Student: This site on a HEPN domain-containing protein from Alcanivoracaceae is largely helical, with leucines, alanines and aromatic rings among scattered polar groups. How can a 64-residue minibinder cover the greasy parts while satisfying the polar ones?

The target is: MSRMVRENEVSGLRERLYFARALLGQLTGEQAGATPTLRLALRGAVVFHLYSALVGLARQSARTYRVEGYESLFSLAALQQAFAQSGVEAPEMAILSQARQDRGDLIAWLDEQMQASLGAAGLARRPTPPSDANALNLLAEDNYAPLAEGDLDRLKQACERVAELIEHCVTYLDEW

The starting binder is: DDDDDDLEEELEEYYQYMQEALDELSENGSPEAVRGFAEYAQFTYQFYKSQVKKRKKAKKKRKS

A model of the two together, with the target as the first chain:
């Protein structure tokens, strides 16, 4: 039972990564000529699946360590707090918490992108097509801005960072 | 009250935006990408819908 349930949860995490990579492929392949609207939406979809994979990892850890109340928790912040309140120390949660606190870490960047997309500002904003000469848009720090030159590389690197984290943490789960 | 109508209109426009993106992806994307995008679109629409409801309730409390 426990090993079969854990295997299914790991398969679900890899499925989230698989979806993220498939969506990222739309941004990078022959379909790179997609409309600006679709490209912006694809960015959000990649972020969503990567974040969901991390949440799934944290929830699997919470189940393994019997952290109370995890079933109603669906954010990394809430799960991290639940571990802290329960006094449970899990290696995978320590790695995840460290990554989220490091401003240079792609996990922290991913966390920020997901929070921005779900905030009140996210609802009030709509994707706009890139414009050549809209200097005001170019100067805004905006999580919903069209993809900048570095953002596609950042998404690619985030996929790899999440994949590394999942495979590393699966090693800890196998030792249990 | 005008703010409430604006929020409903923004939710409808967001729904249309996500539907247009899904339609375009469905024509040119892999089946896996379409499934992954549909899941994202469903989640964000329901999330925004719940946020609109929360804002409406908060405004009612302040007016009462």
């Amino acid at each position: 039972m426990s090993r079969m349930v854990r295997e299914n949860e790991v398969s679900g995490l890899r499925e989230r990564l698989y979806f993220a990579r498939a969506l990222l492929g739309q941004l990078t392949g022959e379909q790179a000529g997609a409309t600006p609207t679709l490209r912006l939406a694809l960015r959000g979809a990649v972020v969503f699946h990567l974040y969901s994979a991390l949440v799934g990892l944290a929830r699997q850890s919470a189940r393994t360590y019997r952290v109370e109340g995890y079933e109603s928790l669906f954010s990394l912040a809430a799960l991290q707090q639940a571990f802290a309140q329960s006094g449970v120390e899990a290696p995978e949660m320590a790695i995840l918490s460290q990554a989220r606190q490091d401003r240079g870490d792609l996990i922290a960047w991913l966390d920020e992108q997901m929070q921005a997309s779900l905030g009140a500002a996210g609802l009030a904003r709509r994707p706009t097509p890139p414009s050549d000469a809209n200097a005001l848009n170019l100067l805004a720090e905006d999580n919903y801005a069209p993809l900048a030159e570095g953002d596609l590389d950042r998404l690619k690197q985030a996929c790899e960072r999440v994949a590394e984290l999942i495979e590393h943490c699966v090693t800890y789960l196998d030792e249990w | 009250d005008d703010d409430d109508d604006d929020l409903e209109e923004e939710l409808e426009e967001y729904y249309q935006y996500m539907q247009e993106a899904l339609d375009e992806l469905s024509e040119n994307g892999s089946p896996e990408a379409v499934r992954g995008f549909a899941e994202y679109a469903q989640f964000t629409y329901q999330f925004y819908k719940s946020q609109v409801k929360k804002r409406k309730k908060a405004k009612k409390k302040r007016k009462s």

Tutor: All structures here are computed, and every verdict on binding is a prediction from a modelled interface, not a measurement. Each mutant carries substitutions in the binder and is compared with the running best, initially the starting design.

Student: Is Y17->K/Y48->Q worth pursuing for binding?

Tutor: Not for predicted binding, which is about unchanged, so the starting design stays. Binder Y17 lies against target T37, A41 and P127, Y48 against target G122 and L123, and both hydrogen-bond to the target backbone. Their flexible replacements only graze the surface. Binder M18 gains contact with target L123, which may partly compensate.

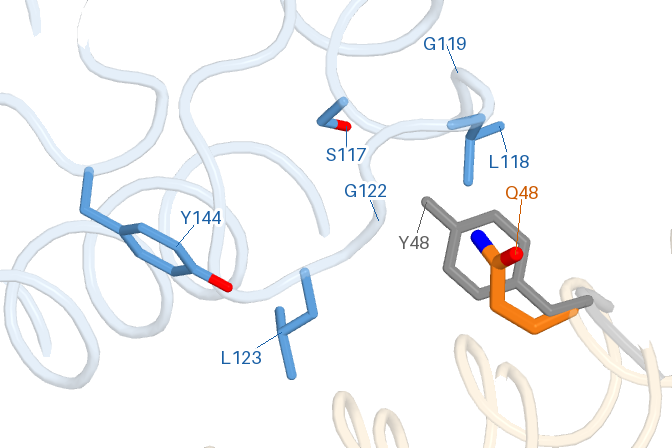
Y48->Q near target S117, G122 and L123, with the old side chain gray, the new one orange and target residues blue. Only one of the repeated predictions is pictured each time, with dashes for its possible hydrogen bonds; a bond that most other predictions lack is treated as absent in the text.

Student: How does predicted affinity change with E32->Y/G36->W?

Tutor: Predicted affinity falls sharply. Binder E32 hydrogen-bonds to target Y18, whereas Y32 finds no steady partner. W36 keeps glycine's backbone hydrogen bond to target H49 and adds packing against Y18, F19, A22 and L23. Its bulk may crowd the helices, but neither substitution is tested alone.

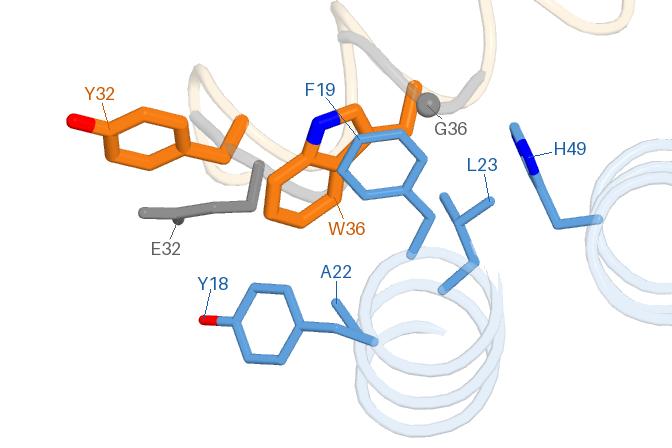
G36->W and E32->Y beside target Y18, F19, A22, L23 and H49.

Student: What effect does A33->W/F43->I have on affinity?

Tutor: Computed affinity decreases greatly, and the binder has no reliable placement. In the running best, A33 sits against target A22 and Q26, and F43 against target F48 and L118. Tryptophan may not fit where a methyl group does, and isoleucine may cover the aromatic patch poorly.

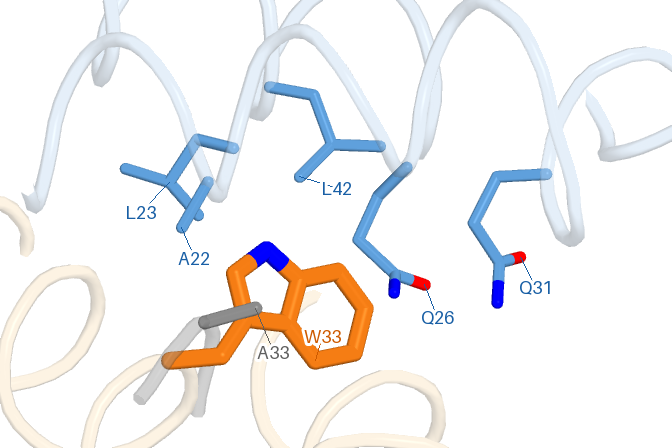
A33->W among target A22, L23, Q26 and L42.

Student: Weaker or stronger: the binder with A21->S/Y48->H?

Tutor: Stronger in the prediction, so this becomes the running best. Binder A21 rests on target L38, while S21 only brushes that residue, T37 and A41. H48 still covers target G122 and L123, without tyrosine's backbone hydrogen bonds. These contacts don't explain the gain.

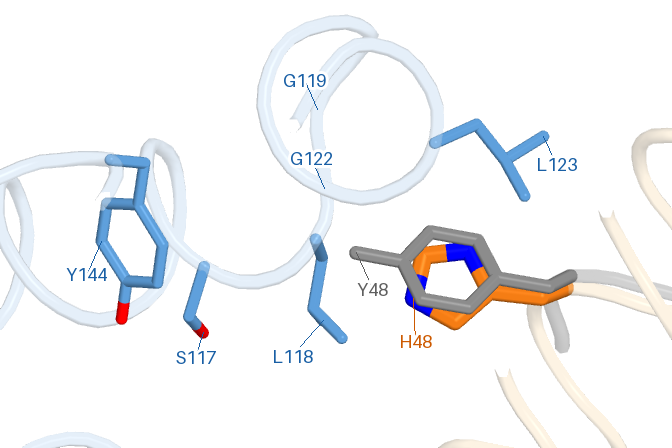
Y48->H near target S117, L118, G122 and L123.

Student: Does S21->K/F37->M weaken or strengthen binding?

Tutor: Neither; modelled binding is about steady, and the pair isn't kept. The longer K21 lies along target T37, L38 and A41 and hydrogen-bonds to T37, but binder E24 loses some of its hold on target T35. M37 covers target A41, L42 and A45 as phenylalanine does, suggesting that this hydrophobic patch doesn't require a ring.

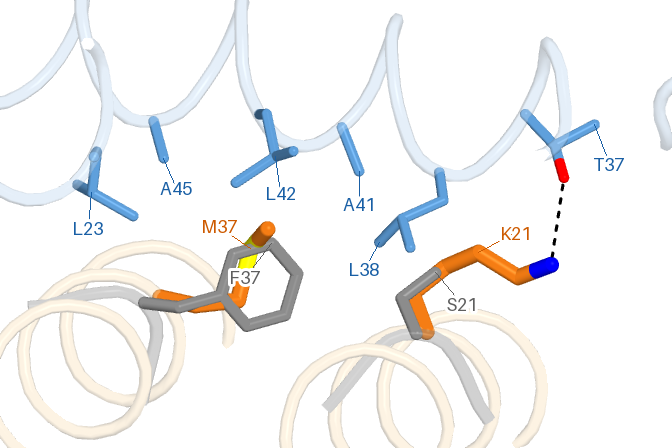
F37->M and S21->K beside target T37, L38, A41, L42 and A45.

Student: Is E24->W/F47->L worth pursuing?

Tutor: No, it is predicted to bind worse. Binder E24 hydrogen-bonds to both the side chain and backbone of target T35. W24 gives that up and leans on target Q31 and L38, probably a poor trade. L47 keeps phenylalanine's contact with target L118, though its smaller size may also matter.

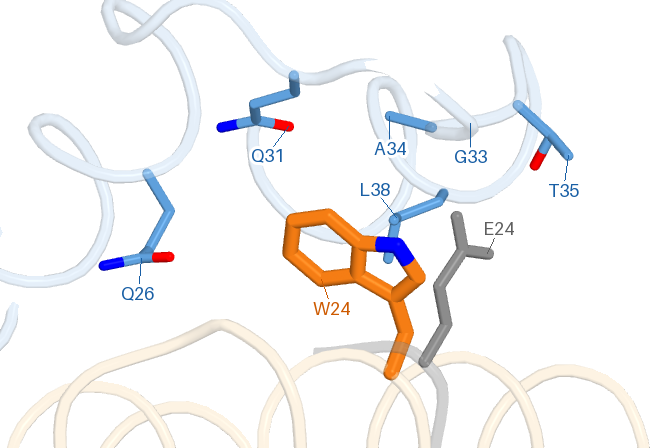
E24->W near target Q31, T35 and L38.

Student: Describe the change in predicted affinity with Y17->M/E32->I.

Tutor: It holds roughly steady, so the running best stands. Binder Y17 here touches target T37, A41 and R125, and methionine retains only T37. I32 exchanges the hydrogen bond to target Y18 for nonpolar contact with Y18, F19 and A22. A loss and a gain may be cancelling.

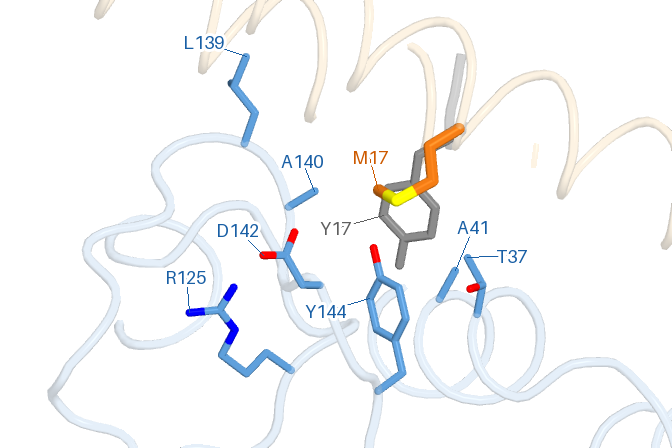
Y17->M near target T37, A41 and R125.

Student: Evaluate the effect of E24->P/F43->T.

Tutor: Expected affinity decreases. P24 still touches target L38 but loses the hydrogen bonds to T35, and proline can distort a helix. Binder F43 spans target F48 and M114, while the small, polar threonine reaches only F48. Either change could be responsible.

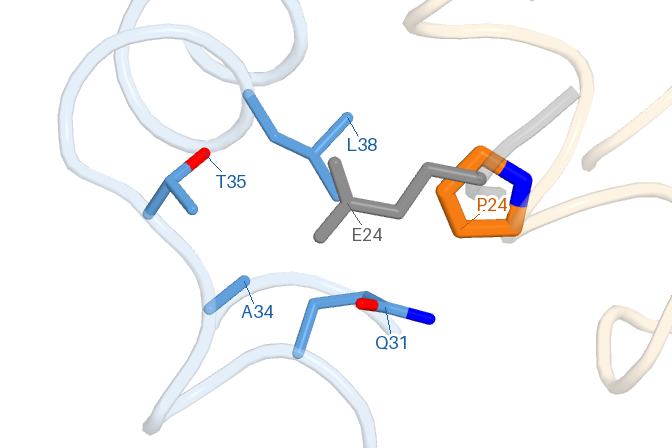
E24->P beside target Q31, A34, T35 and L38.

Student: Is the binder weaker or stronger with Y14->W/E32->D?

Tutor: Neither, by prediction, so nothing carries forward. Binder position 14 only skims the target with either ring. D32, though shorter than glutamate, preserves the packing and hydrogen bond with target Y18, so either carboxylate seems to serve.

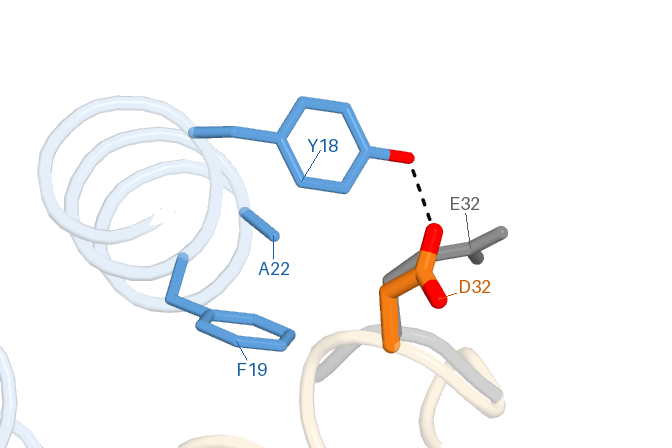
E32->D beside target Y18, F19 and A22.

Student: Does S30->T/Y40->R weaken or strengthen binding?

Tutor: It greatly weakens predicted binding, leaving no trustworthy bound arrangement. Binder S30, in the loop, hardly meets target Q26, whereas Y40 lies over target G44, A45 and F48. Small residues leave a shallow surface suited to a ring, so placing a charge there is the likelier problem.

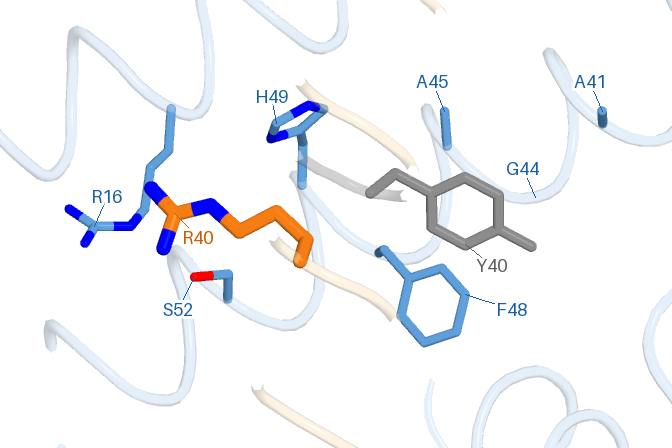
Y40->R near target R16, G44, A45 and F48.

Student: Is Y17->L/L25->G worth taking further?

Tutor: No, its computed binding is far worse. L17 has no lasting contact where tyrosine meets target T37, A41 and R125. Binder L25 nestles against target Q26, Q31 and L42, while glycine scarcely reaches Q31. The binder shifts, and its E24 lets go of target T35. Glycine may both leave a gap and loosen the first helix.

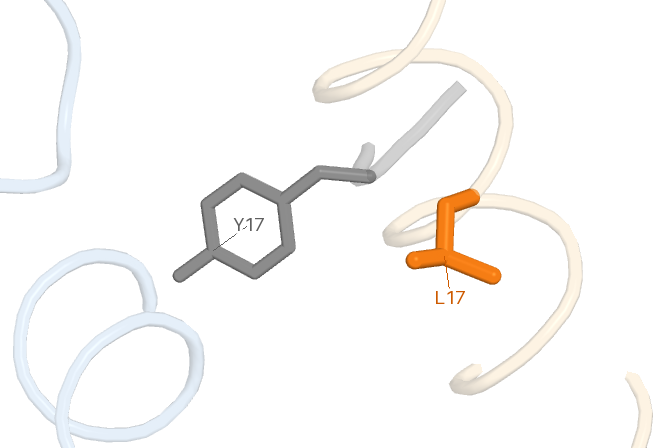
Y17->L, with the old binder laid onto the new pose.

Student: What happens to predicted affinity with E32->R/F47->I?

Tutor: It falls. R32 lies across target Y18, F19 and A22 but lacks glutamate's hydrogen bond. I47 loses the steady contact that phenylalanine makes with target L118. That lost hydrophobic cover is a plausible cost, although the charge reversal could contribute.

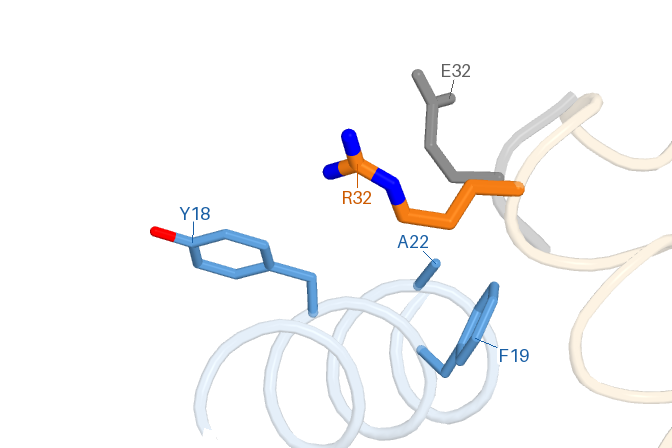
E32->R beside target Y18, F19 and A22.

Student: How does E39->R/Y40->E affect affinity?

Tutor: Modelled affinity drops steeply, and no dependable pose emerges. Binder E39 forms a salt bridge with target R16, so arginine would bring like charges together. E40 would put a carboxylate on the nonpolar patch at target G44, A45 and F48. Both look unfavorable, and their effects can't be separated.

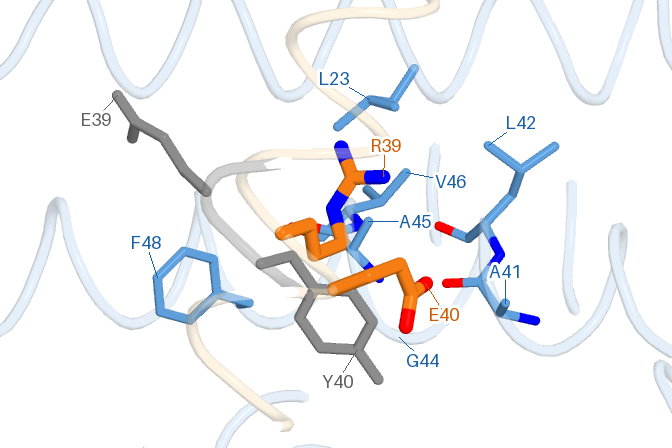
Y40->E and E39->R laid onto the earlier design's pose, near target G44, A45 and F48.

Student: Weaker or stronger with E32->V/F43->W?

Tutor: Predicted binding is stronger, and this becomes the running best. V32 trades the hydrogen bond to target Y18 for packing across Y18, F19 and A22. The larger W43 keeps target F48 and M114 and extends to L118. Binder Y17 and N28 also gain hydrogen bonds, to the target's A41 backbone and Q31 respectively. Fuller hydrophobic cover probably helps, but neither substitution earns the credit alone.

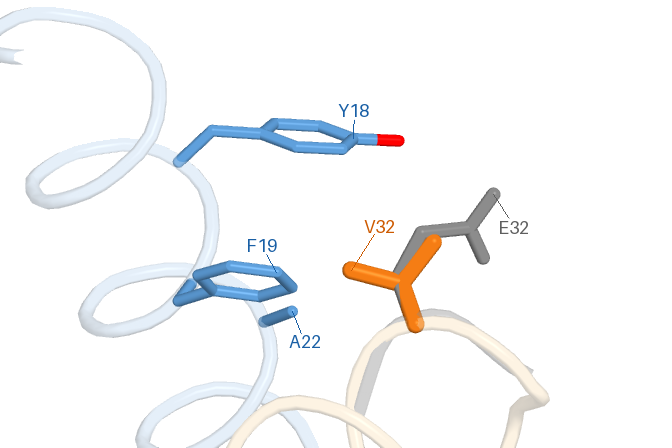
E32->V beside target Y18, F19 and A22.

Student: Does Y14->F/N28->L weaken or strengthen binding?

Tutor: It weakens computed binding. F14 rests on target L123 just as tyrosine now does, but L28, in the loop, cannot make asparagine's hydrogen bond to target Q31. Binder E24 and H48 also lose their bonds to the backbone of target T35 and S117, so the cost may be polar.

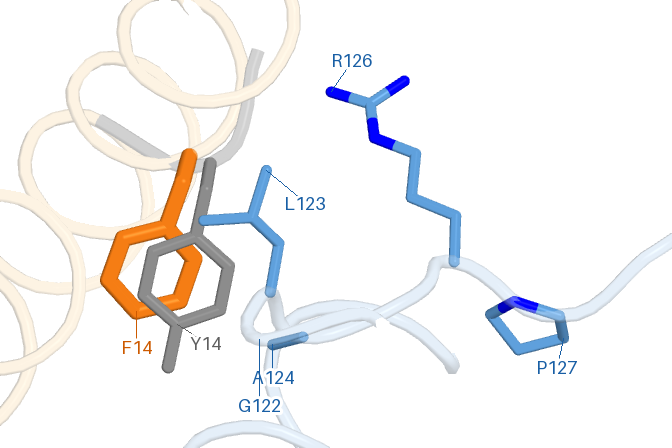
Y14->F near target G122, L123 and P127.

Student: Is Y14->F/Y17->F worth pursuing?

Tutor: No, it is predicted to bind far worse. F14 still meets target L123. F17 keeps target T37 and A41 but loses P127 and the hydrogen bond to A41's backbone. Earlier mutants tolerate lysine or methionine at binder position 17, so that missing hydroxyl is an incomplete explanation. The backbone bonds made by binder E24 and H48 vanish again, hinting that the shared Y14->F contributes.

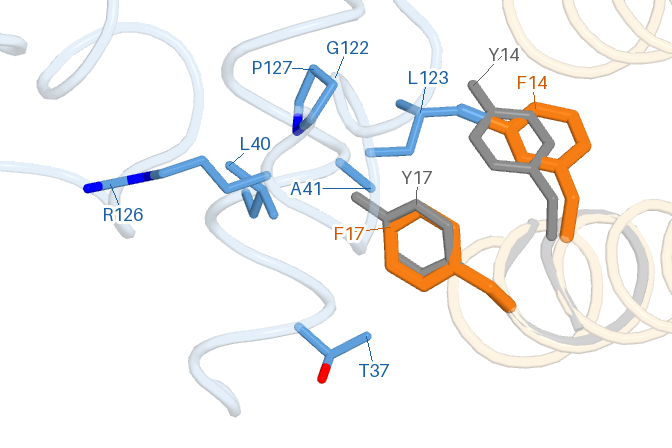
Y17->F and Y14->F near target T37, A41, L123 and P127.

Student: Which design is best overall?

Tutor: The one carrying A21->S/E32->V/F43->W/Y48->H, which has a confidently modelled interface and is predicted to bind better than the start.

Its sequence is: DDDDDDLEEELEEYYQYMQESLDELSENGSPVAVRGFAEYAQWTYQFHKSQVKKRKKAKKKRKS

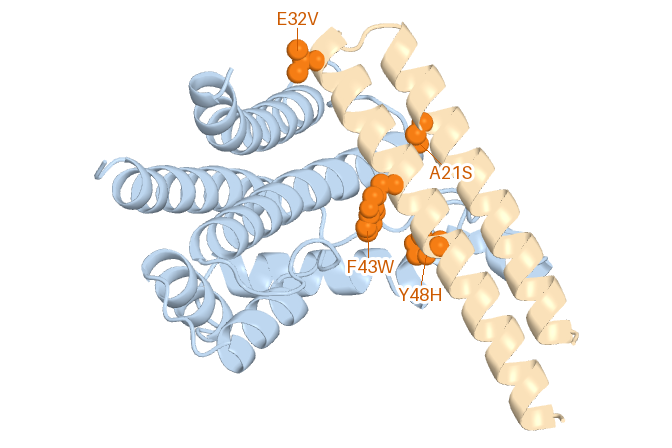
The whole final complex, with the target pale blue, the binder pale orange and side chains that differ from the start as orange spheres.

Student: So what does this target want from a binder?

Tutor: The predictions favor a mostly hydrophobic face on the binder's second helix. That means V32 against target Y18, F19 and A22, phenylalanine or methionine at 37 over target A41, L42 and A45, and aromatic Y40, W43 and F47 across the target's F48 and L118 region. They favor keeping binder A33 and G36 small, E39 acidic opposite target R16, and H48, introduced together with S21, beside target L123.

On the first helix and loop, they favor L25 for packing, tyrosines at 14 and 17, and the polar E24 and N28 for hydrogen bonds to target T35 and Q31.

They disfavor binders with tryptophan at 33 or 36, a charge at 40, arginine at 39, glycine at 25, smaller branched residues at 43 or 47, or tryptophan or proline at 24. Because substitutions come in pairs, each single-position preference remains an inference. Overall, the predictions favor covering the target's nonpolar patches while keeping the polar anchors around them.